The target is a DUF6752 domain-containing protein from Actinomycetes, possibly just one domain of it: MEKARPTAAAEQISALQRRVASLEAEVQEARRLNRHVAEVTDVVQEVLLPTANRDDDRLREVLDKYRESL

The starting design is a 92-residue minibinder: DKILIKLIKKQIKTVKKVLKFIDKAIKKAKKLFGDDSEIVKKLKEQKKINKKMLKNLRKLLKMVKKGSSISSLQSIVNKIEKLRNELMAIIS

The two are predicted to dock like this:
């Protein structure tokens, strides 16, 4: 009798652990992708800011770096 | 410029992916910790920021394709920068 109770509780704990791990995976992937969005935003800004004060060499360098990281 | 348009399109796609992962995470977090849990509140805030980012990135893409005025581009770029900073703060 006592072993059946711990076994059922162990199954509930294992199921909860898998659900927590699944949640953590979703959260971590969302964080990784959001960090990437922020990095690309910085590149886009470097491209757009020179529209009034161009530095063609800097712009080309920034775009080439982004192209290589794809 | 063609490269800039590609960059903005890629950002839009990535933000859409983030929103899909956040929605899955919110559903799972509500079941595990409840609707008013701290993790659900933080995920909802992250979702809100990403929805604003998506809206502004789509606007930026349209404006770049149309060759909109420099002042109009500056305004939308400033909004996106603010959202980028909010995003980094919430995911830190």
């Amino acid at each position: 009798m006592e072993k059946a109770r711990p076994t059922a509780a162990a199954e509930q704990i294992s199921a909860l652990q898998r659900r927590v791990a699944s949640l953590e995976a979703e959260v971590q992937e969302a964080r990784r992708l959001n960090r990437h969005v922020a990095e690309v935003t910085d590149v886009v800004q470097e491209v757009l800011l020179p529209t009034a004060n161009r530095d063609d060499d800097r712009l080309r360098e920034v775009l080439d770096k982004y192209r290589e990281s794809l | 410029d063609k490269i800039l348009i590609k960059l903005i399109k890629k950002q839009i796609k990535t933000v859409k992916k983030v929103l899909k992962f956040i929605d899955k995470a919110i559903k799972k977090a509500k079941k595990l910790f409840g609707d008013d849990s701290e993790i659900v509140k933080k995920l909802k805030e992250q979702k809100k920021i990403n929805k604003k980012m998506l809206k502004n990135l789509r606007k930026l893409l349209k404006m770049v394709k149309k060759g909109s005025s420099i002042s109009s581009l500056q305004s939308i770029v400033n909004k996106i920068e603010k959202l980028r900073n909010e995003l980094m703060a919430i995911i830190s």

The binder's first helix lies along a helical stretch of the target, setting mostly hydrophobic side chains against target Leu23, Leu33, Val37, Val40 and Val44. Its second helix hydrogen-bonds to target Asn34, and its third forms a salt bridge with target Asp42. All structures and binding effects here are computed estimates that only experiments could confirm. Each mutant is compared with the reference, the best design up to that point, and edits are always to the binder.

What do Val15His and Gln46Arg do, given that Val15 rests on target Val37 and Gln46 hydrogen-bonds to target Asn34? The mutant is expected to be a far weaker binder, and no reliable pose emerges. Either larger, polar side chain may crowd a close-fitting interface.

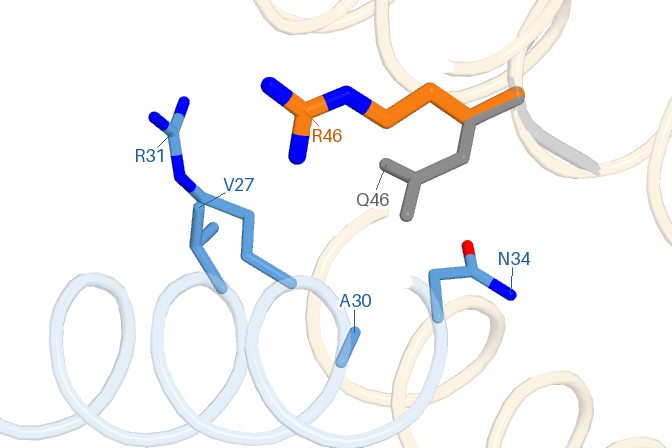
Gln46Arg is laid onto the earlier pose near target Arg31 and Asn34, with the old side chain gray, the new one orange and target residues blue. The close-ups each come from a single predicted structure, whose polar contacts are dashed; a bond that most other predictions lack is treated as absent in the text.

How about Glu81Ile and Leu87Arg, replacing residues that touch target Gln45 and Asn34 respectively? The pair is predicted to be very damaging. The complex cannot be modelled with confidence; burying a charge at position 87 is one possible cause.

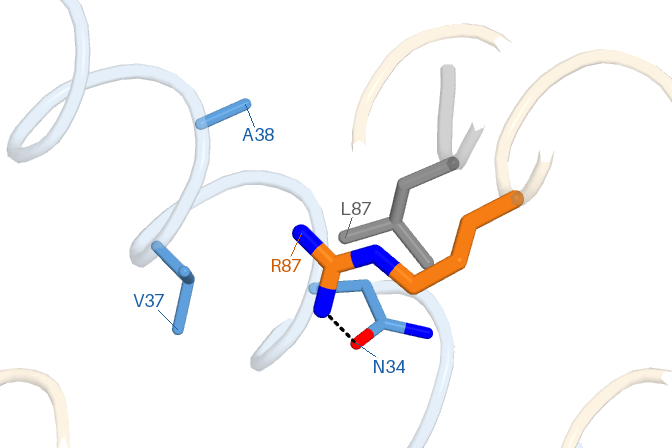
Leu87Arg is shown with target Asn34, Val37 and Ala38.

What comes of Lys6Phe, where the lysine has no lasting contact with the target? It is predicted to be harmless, and the starting design remains the reference. The phenylalanine finds no steady partner either.

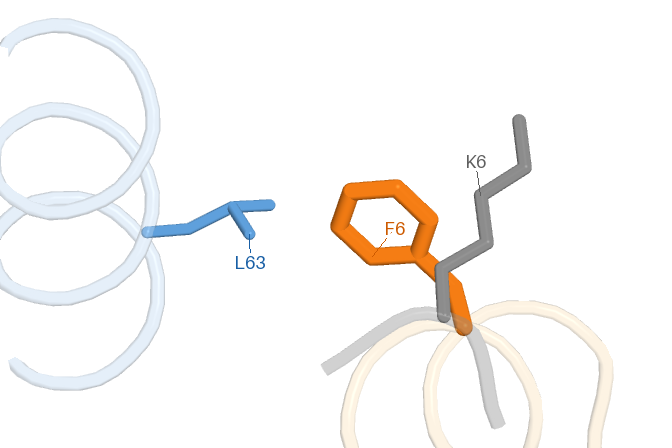
Lys6Phe is shown with target Leu63.

What happens with Lys24Arg and Lys31Asp, when Lys24 leans on target Glu26 and Lys31 only grazes target Arg19? Together they are predicted to boost binding, and both enter the reference. Arg24 forms a salt bridge with Glu26, and Asp31 forms one with Arg19. Better charge matching probably explains the gain, though neither edit can be credited alone.

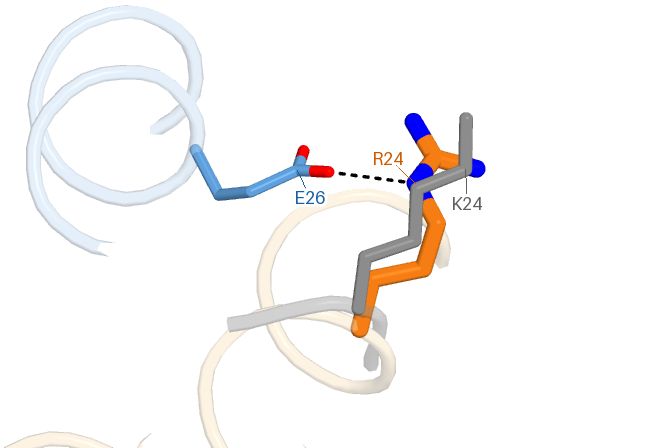
Lys24Arg is shown with target Glu26.

How do Gln46Asp and Asn50Asp fare, replacing two amides that hydrogen-bond to target Asn34? This mutant underperforms in silico. Both aspartates keep the hydrogen bonds, so the cost may lie in confining two negative charges close together, partly away from water.

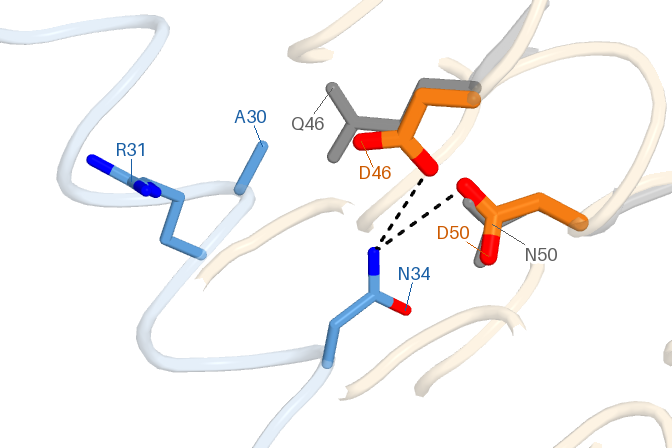
Gln46Asp and Asn50Asp are shown with target Ala30, Arg31 and Asn34.

What about Ile70Leu and Arg84Lys? Ile70 brushes target Leu48, while Arg84 lies against target Ala38 and Thr41 and forms a salt bridge with Asp42. The edits are predicted to be tolerated but are not kept. Leu70 settles against Leu48, and Lys84 preserves the arginine's contacts, as suits another long, positive side chain.

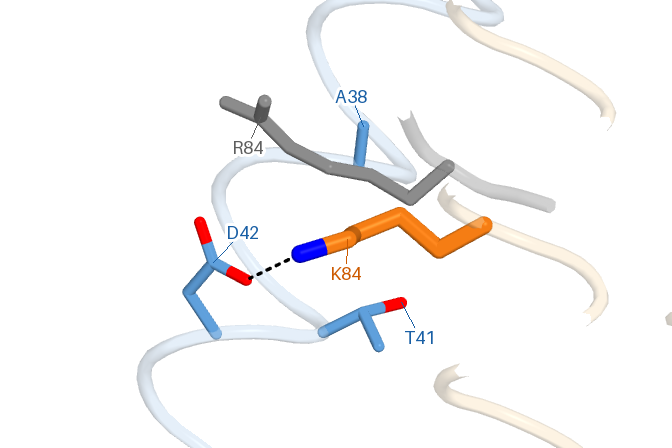
Arg84Lys is shown with target Ala38, Thr41 and Asp42.

What follows from Leu32Asp and Leu60Ile, where Leu32 nestles among target Arg19, Val20 and Leu23, and Leu60 hardly reaches target Val44? They are predicted to diminish binding sharply, leaving no trustworthy pose. A carboxylate on a largely hydrophobic patch is the likelier culprit, although Ile60 could also disturb the binder's packing.

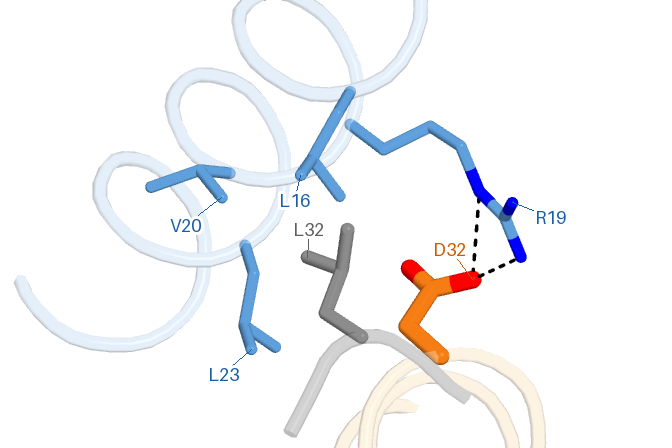
Leu32Asp is shown with target Leu16, Arg19, Val20 and Leu23.

How does Phe21His change things, replacing a ring that spans target Glu26, Glu29, Ala30 and Leu33? The mutant outperforms the reference in silico and takes its place. His21 gives up Leu33 but keeps Glu29 and Ala30 and hydrogen-bonds to Glu26. A ring that can donate a hydrogen bond seems better suited to these acidic surroundings.

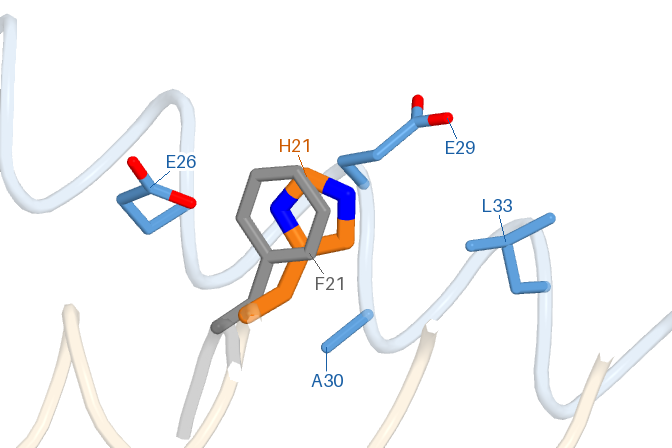
Phe21His is shown with target Glu26, Glu29, Ala30 and Leu33.

What is the effect of Leu7Phe and Leu43Lys? Leu7 sits among target Val40, Val44, Leu63 and Tyr66, and Leu43 skims target Val27. The combination is predicted to be harmful. Phe7 loses Tyr66, while Lys43 presses against Val27. The rigid ring may fit less well, or the lysine's charge may be poorly placed beside a valine.

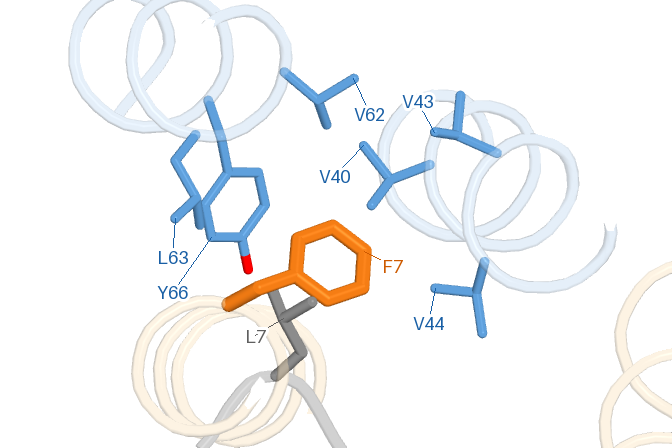
Leu7Phe is shown with target Val40, Val44, Leu63 and Tyr66.

What does Arg84Lys do alone, at the position touching target Ala38, Thr41 and Asp42? Predicted binding is essentially unchanged, so Arg84 stays. Lysine retains the packing and the salt bridge, suggesting that either positive side chain serves.

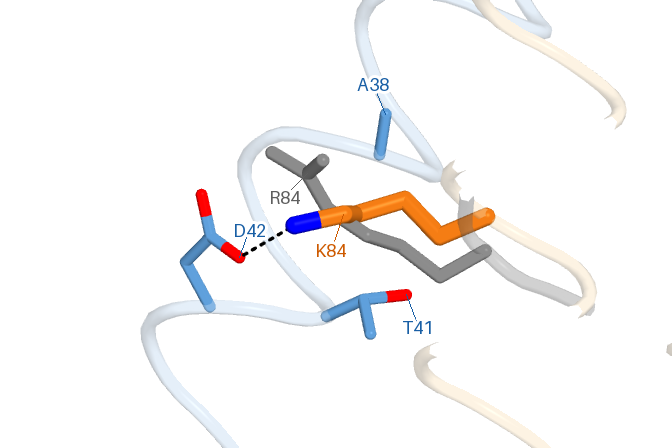
Arg84Lys is shown beside target Ala38, Thr41 and Asp42.

And His21Arg with Leu32Tyr, where His21 hydrogen-bonds to target Glu26 and Leu32 covers target Arg19, Val20 and Leu23? The result is expected to be a much weaker binder. Arg21 forms a salt bridge with Glu26, while Tyr32 loses Val20. Tyrosine may be too bulky for that patch, but the contacts do not fully explain so large a drop.

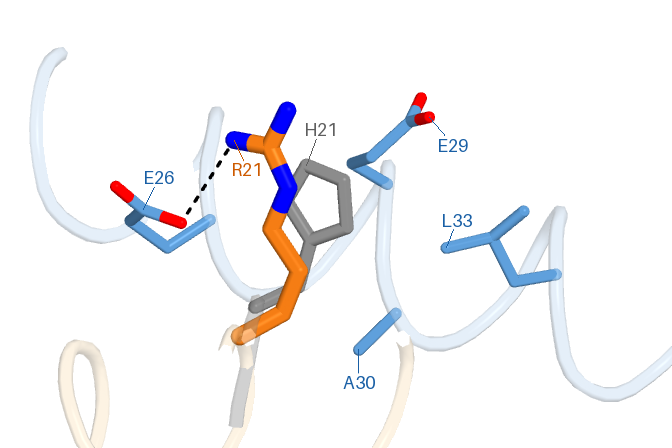
His21Arg is shown with target Glu26, Glu29, Ala30 and Leu33.

How do Thr14Ser and Lys17Leu compare, with Thr14 resting on target Leu33 and Val37 and Lys17 just reaching Leu33? The mutant performs on a par with the reference in silico and is set aside. Ser14 nearly loses both contacts, whereas Leu17 gains a hold on Leu33, so the effects may cancel.

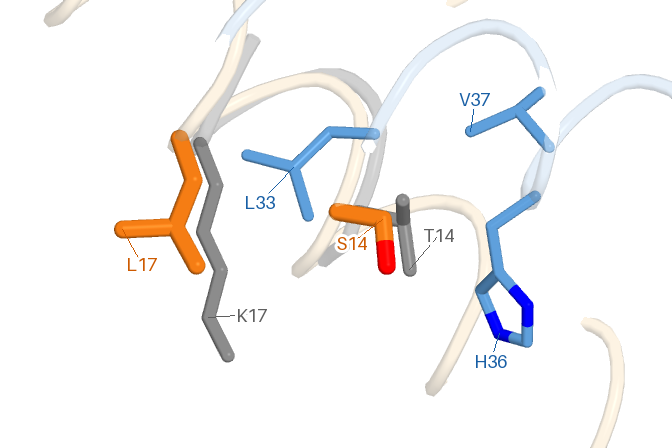
Thr14Ser and Lys17Leu are shown with target Leu33, His36 and Val37.

What results from Ile22Ala and Lys42Ala, when Ile22 grazes target Ala30 and Lys42 has no steady target partner? They are predicted to diminish binding. Neither alanine holds a target contact. Elsewhere, binder Phe33 and Ile39 lose target Leu23, and binder Gln46 loses its hydrogen bond to target Asn34. The removed side chains may have braced the helices in position.

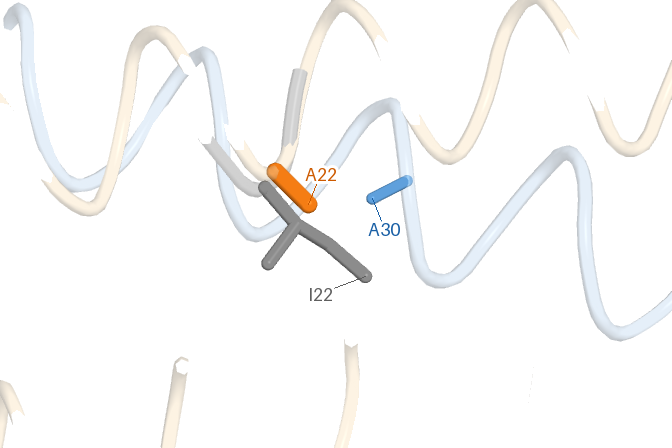
Ile22Ala is shown with target Ala30.

What about Arg24Gln and Leu73Phe, given Arg24's salt bridge with target Glu26 and Leu73's faint contact with target Leu48? The pair is predicted to be harmless, with no gain to carry forward. Gln24 still lies against Glu26, and Phe73 makes no lasting target contact. The salt bridge appears dispensable in this setting.

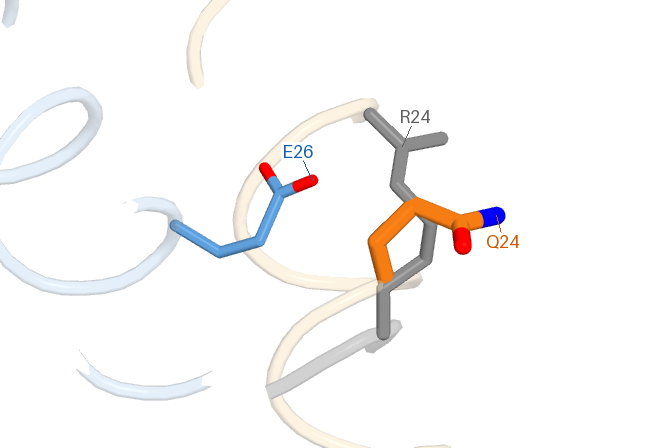
Arg24Gln is shown with target Glu26.

How does Lys6Phe fare alongside Val18Ala, where Lys6 lacks a target partner and Val18 touches target Leu33 and Asn34? This mutant is expected to be a stronger binder and becomes the reference. Phe6 still has no steady contact, and Ala18 keeps only Leu33. Meanwhile binder Lys17 gains target Leu33, and binder Leu87 gains target Val37. Since Lys6Phe alone was neutral in the starting design, the likelier explanation is that alanine lets the helices sit closer.

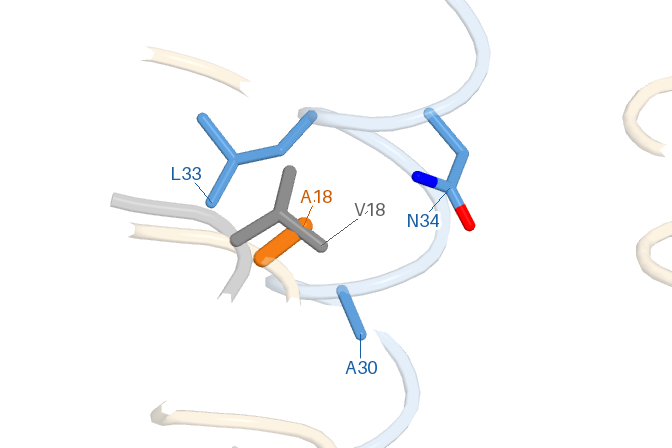
Val18Ala is shown with target Ala30, Leu33 and Asn34.

What do Ile70Leu and Arg84Lys do in this background, with Ile70 brushing target Leu48 and Arg84 paired with target Asp42? Again they are predicted to be tolerated, and the reference stands. Leu70 remains marginal and Lys84 keeps the salt bridge, though binder Leu87 slips off target Val37.

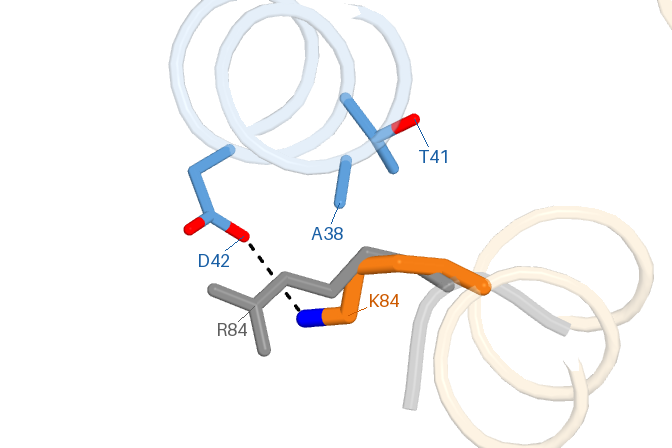
Arg84Lys is shown near target Ala38, Thr41 and Asp42.

What happens with Leu87Ile, where the leucine contacts target Asn34 and Val37? The computed effect is negligible, and Leu87 stays. Ile87 keeps only Asn34, and binder Gln11 loses its hydrogen bond to the backbone of target Val37. The contacts do not explain why these losses cost so little.

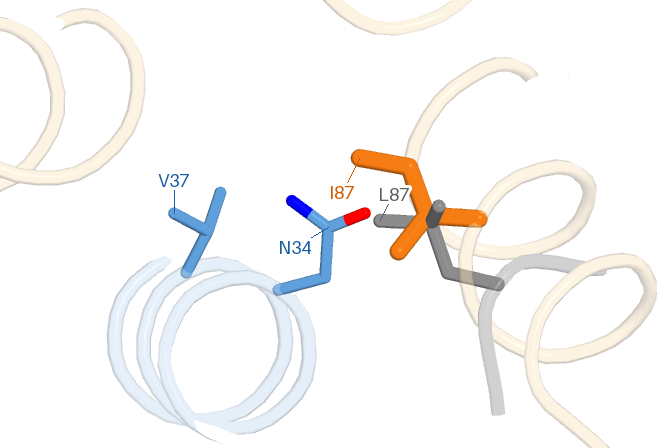
Leu87Ile is shown with target Asn34 and Val37.

How about Lys20Ile and Ile70Leu, when Lys20 has no steady target contact and Ile70 skims target Leu48? The mutant matches the reference in silico and is not adopted. Both positions stay peripheral. Binder Arg24 loses its salt bridge with target Glu26, again without evident cost.

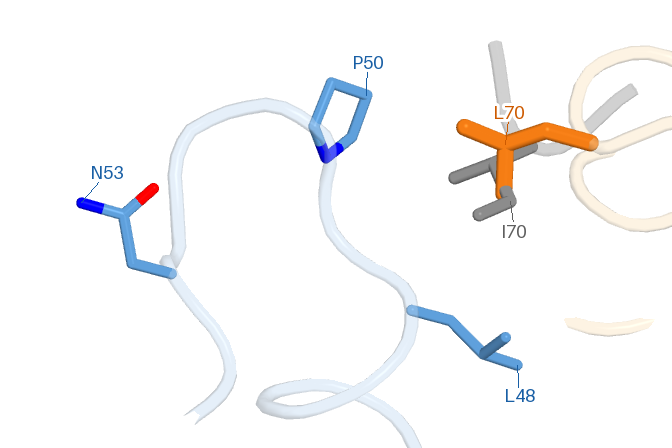
Ile70Leu is shown with target Leu48, Pro50 and Asn53.

And Ile70Leu alone, replacing that light touch on target Leu48? It is predicted to be harmless but no more helpful, so Ile70 remains. Leu70 reaches target Leu48 and Pro50, but packing at this edge seems to add little.

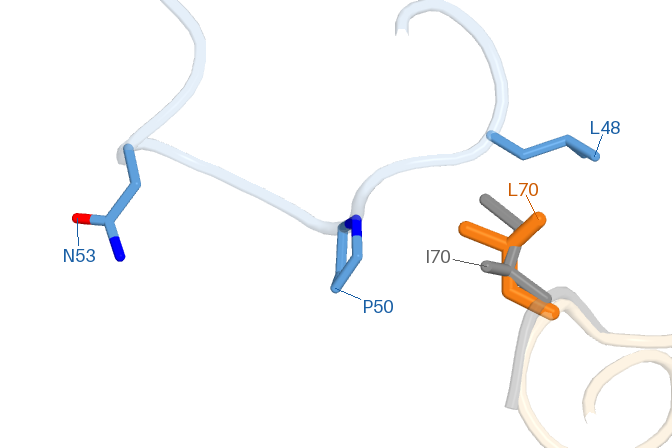
Ile70Leu is shown beside target Leu48, Pro50 and Asn53.

The best design overall carries Lys6Phe, Val18Ala, Phe21His, Lys24Arg and Lys31Asp: DKILIFLIKKQIKTVKKALKHIDRAIKKAKDLFGDDSEIVKKLKEQKKINKKMLKNLRKLLKMVKKGSSISSLQSIVNKIEKLRNELMAIIS

It far outperforms the starting design in silico, and its interface is modelled with confidence, although the salt bridge from binder Asp31 to target Arg19 does not persist.

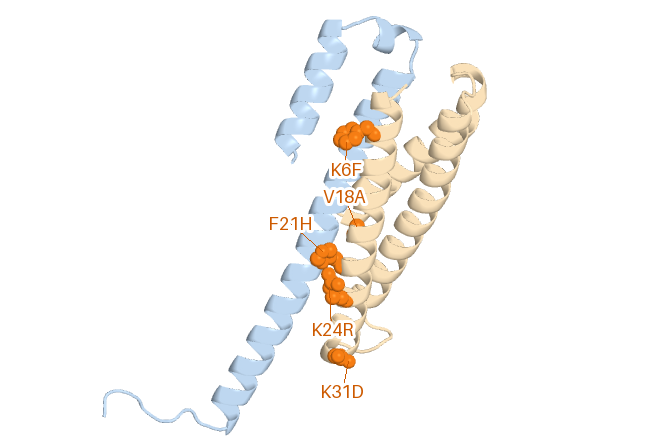
The final complex shows the target in pale blue and the binder in pale orange, with side chains that differ from the start as orange spheres.

For this target, the predictions favor hydrophobic packing at both ends of the binder's first helix: Leu4 and Leu7 around target Val44, and Leu32 on target Val20 and Leu23. In the middle they favor compact side chains, with binder Val15 against target Val37 and Ala18 against target Leu33. Binder Gln11, never edited, hydrogen-bonds to target Val37 and Thr41.

Among the polar contacts, the clearest predicted preference is histidine at binder position 21, facing target Glu26. Neutral amides at binder positions 46 and 50 suit target Asn34. Arginine or lysine at binder position 84 suits target Asp42, and leucine or isoleucine serves at 87.

The predictions argue against new charges at binder positions 32, 43, 46, 50 and 87, larger side chains at 7, 15 and 32, and trimming Ile22 and Lys42. All these warnings come from paired edits, so the blame on any one position is uncertain.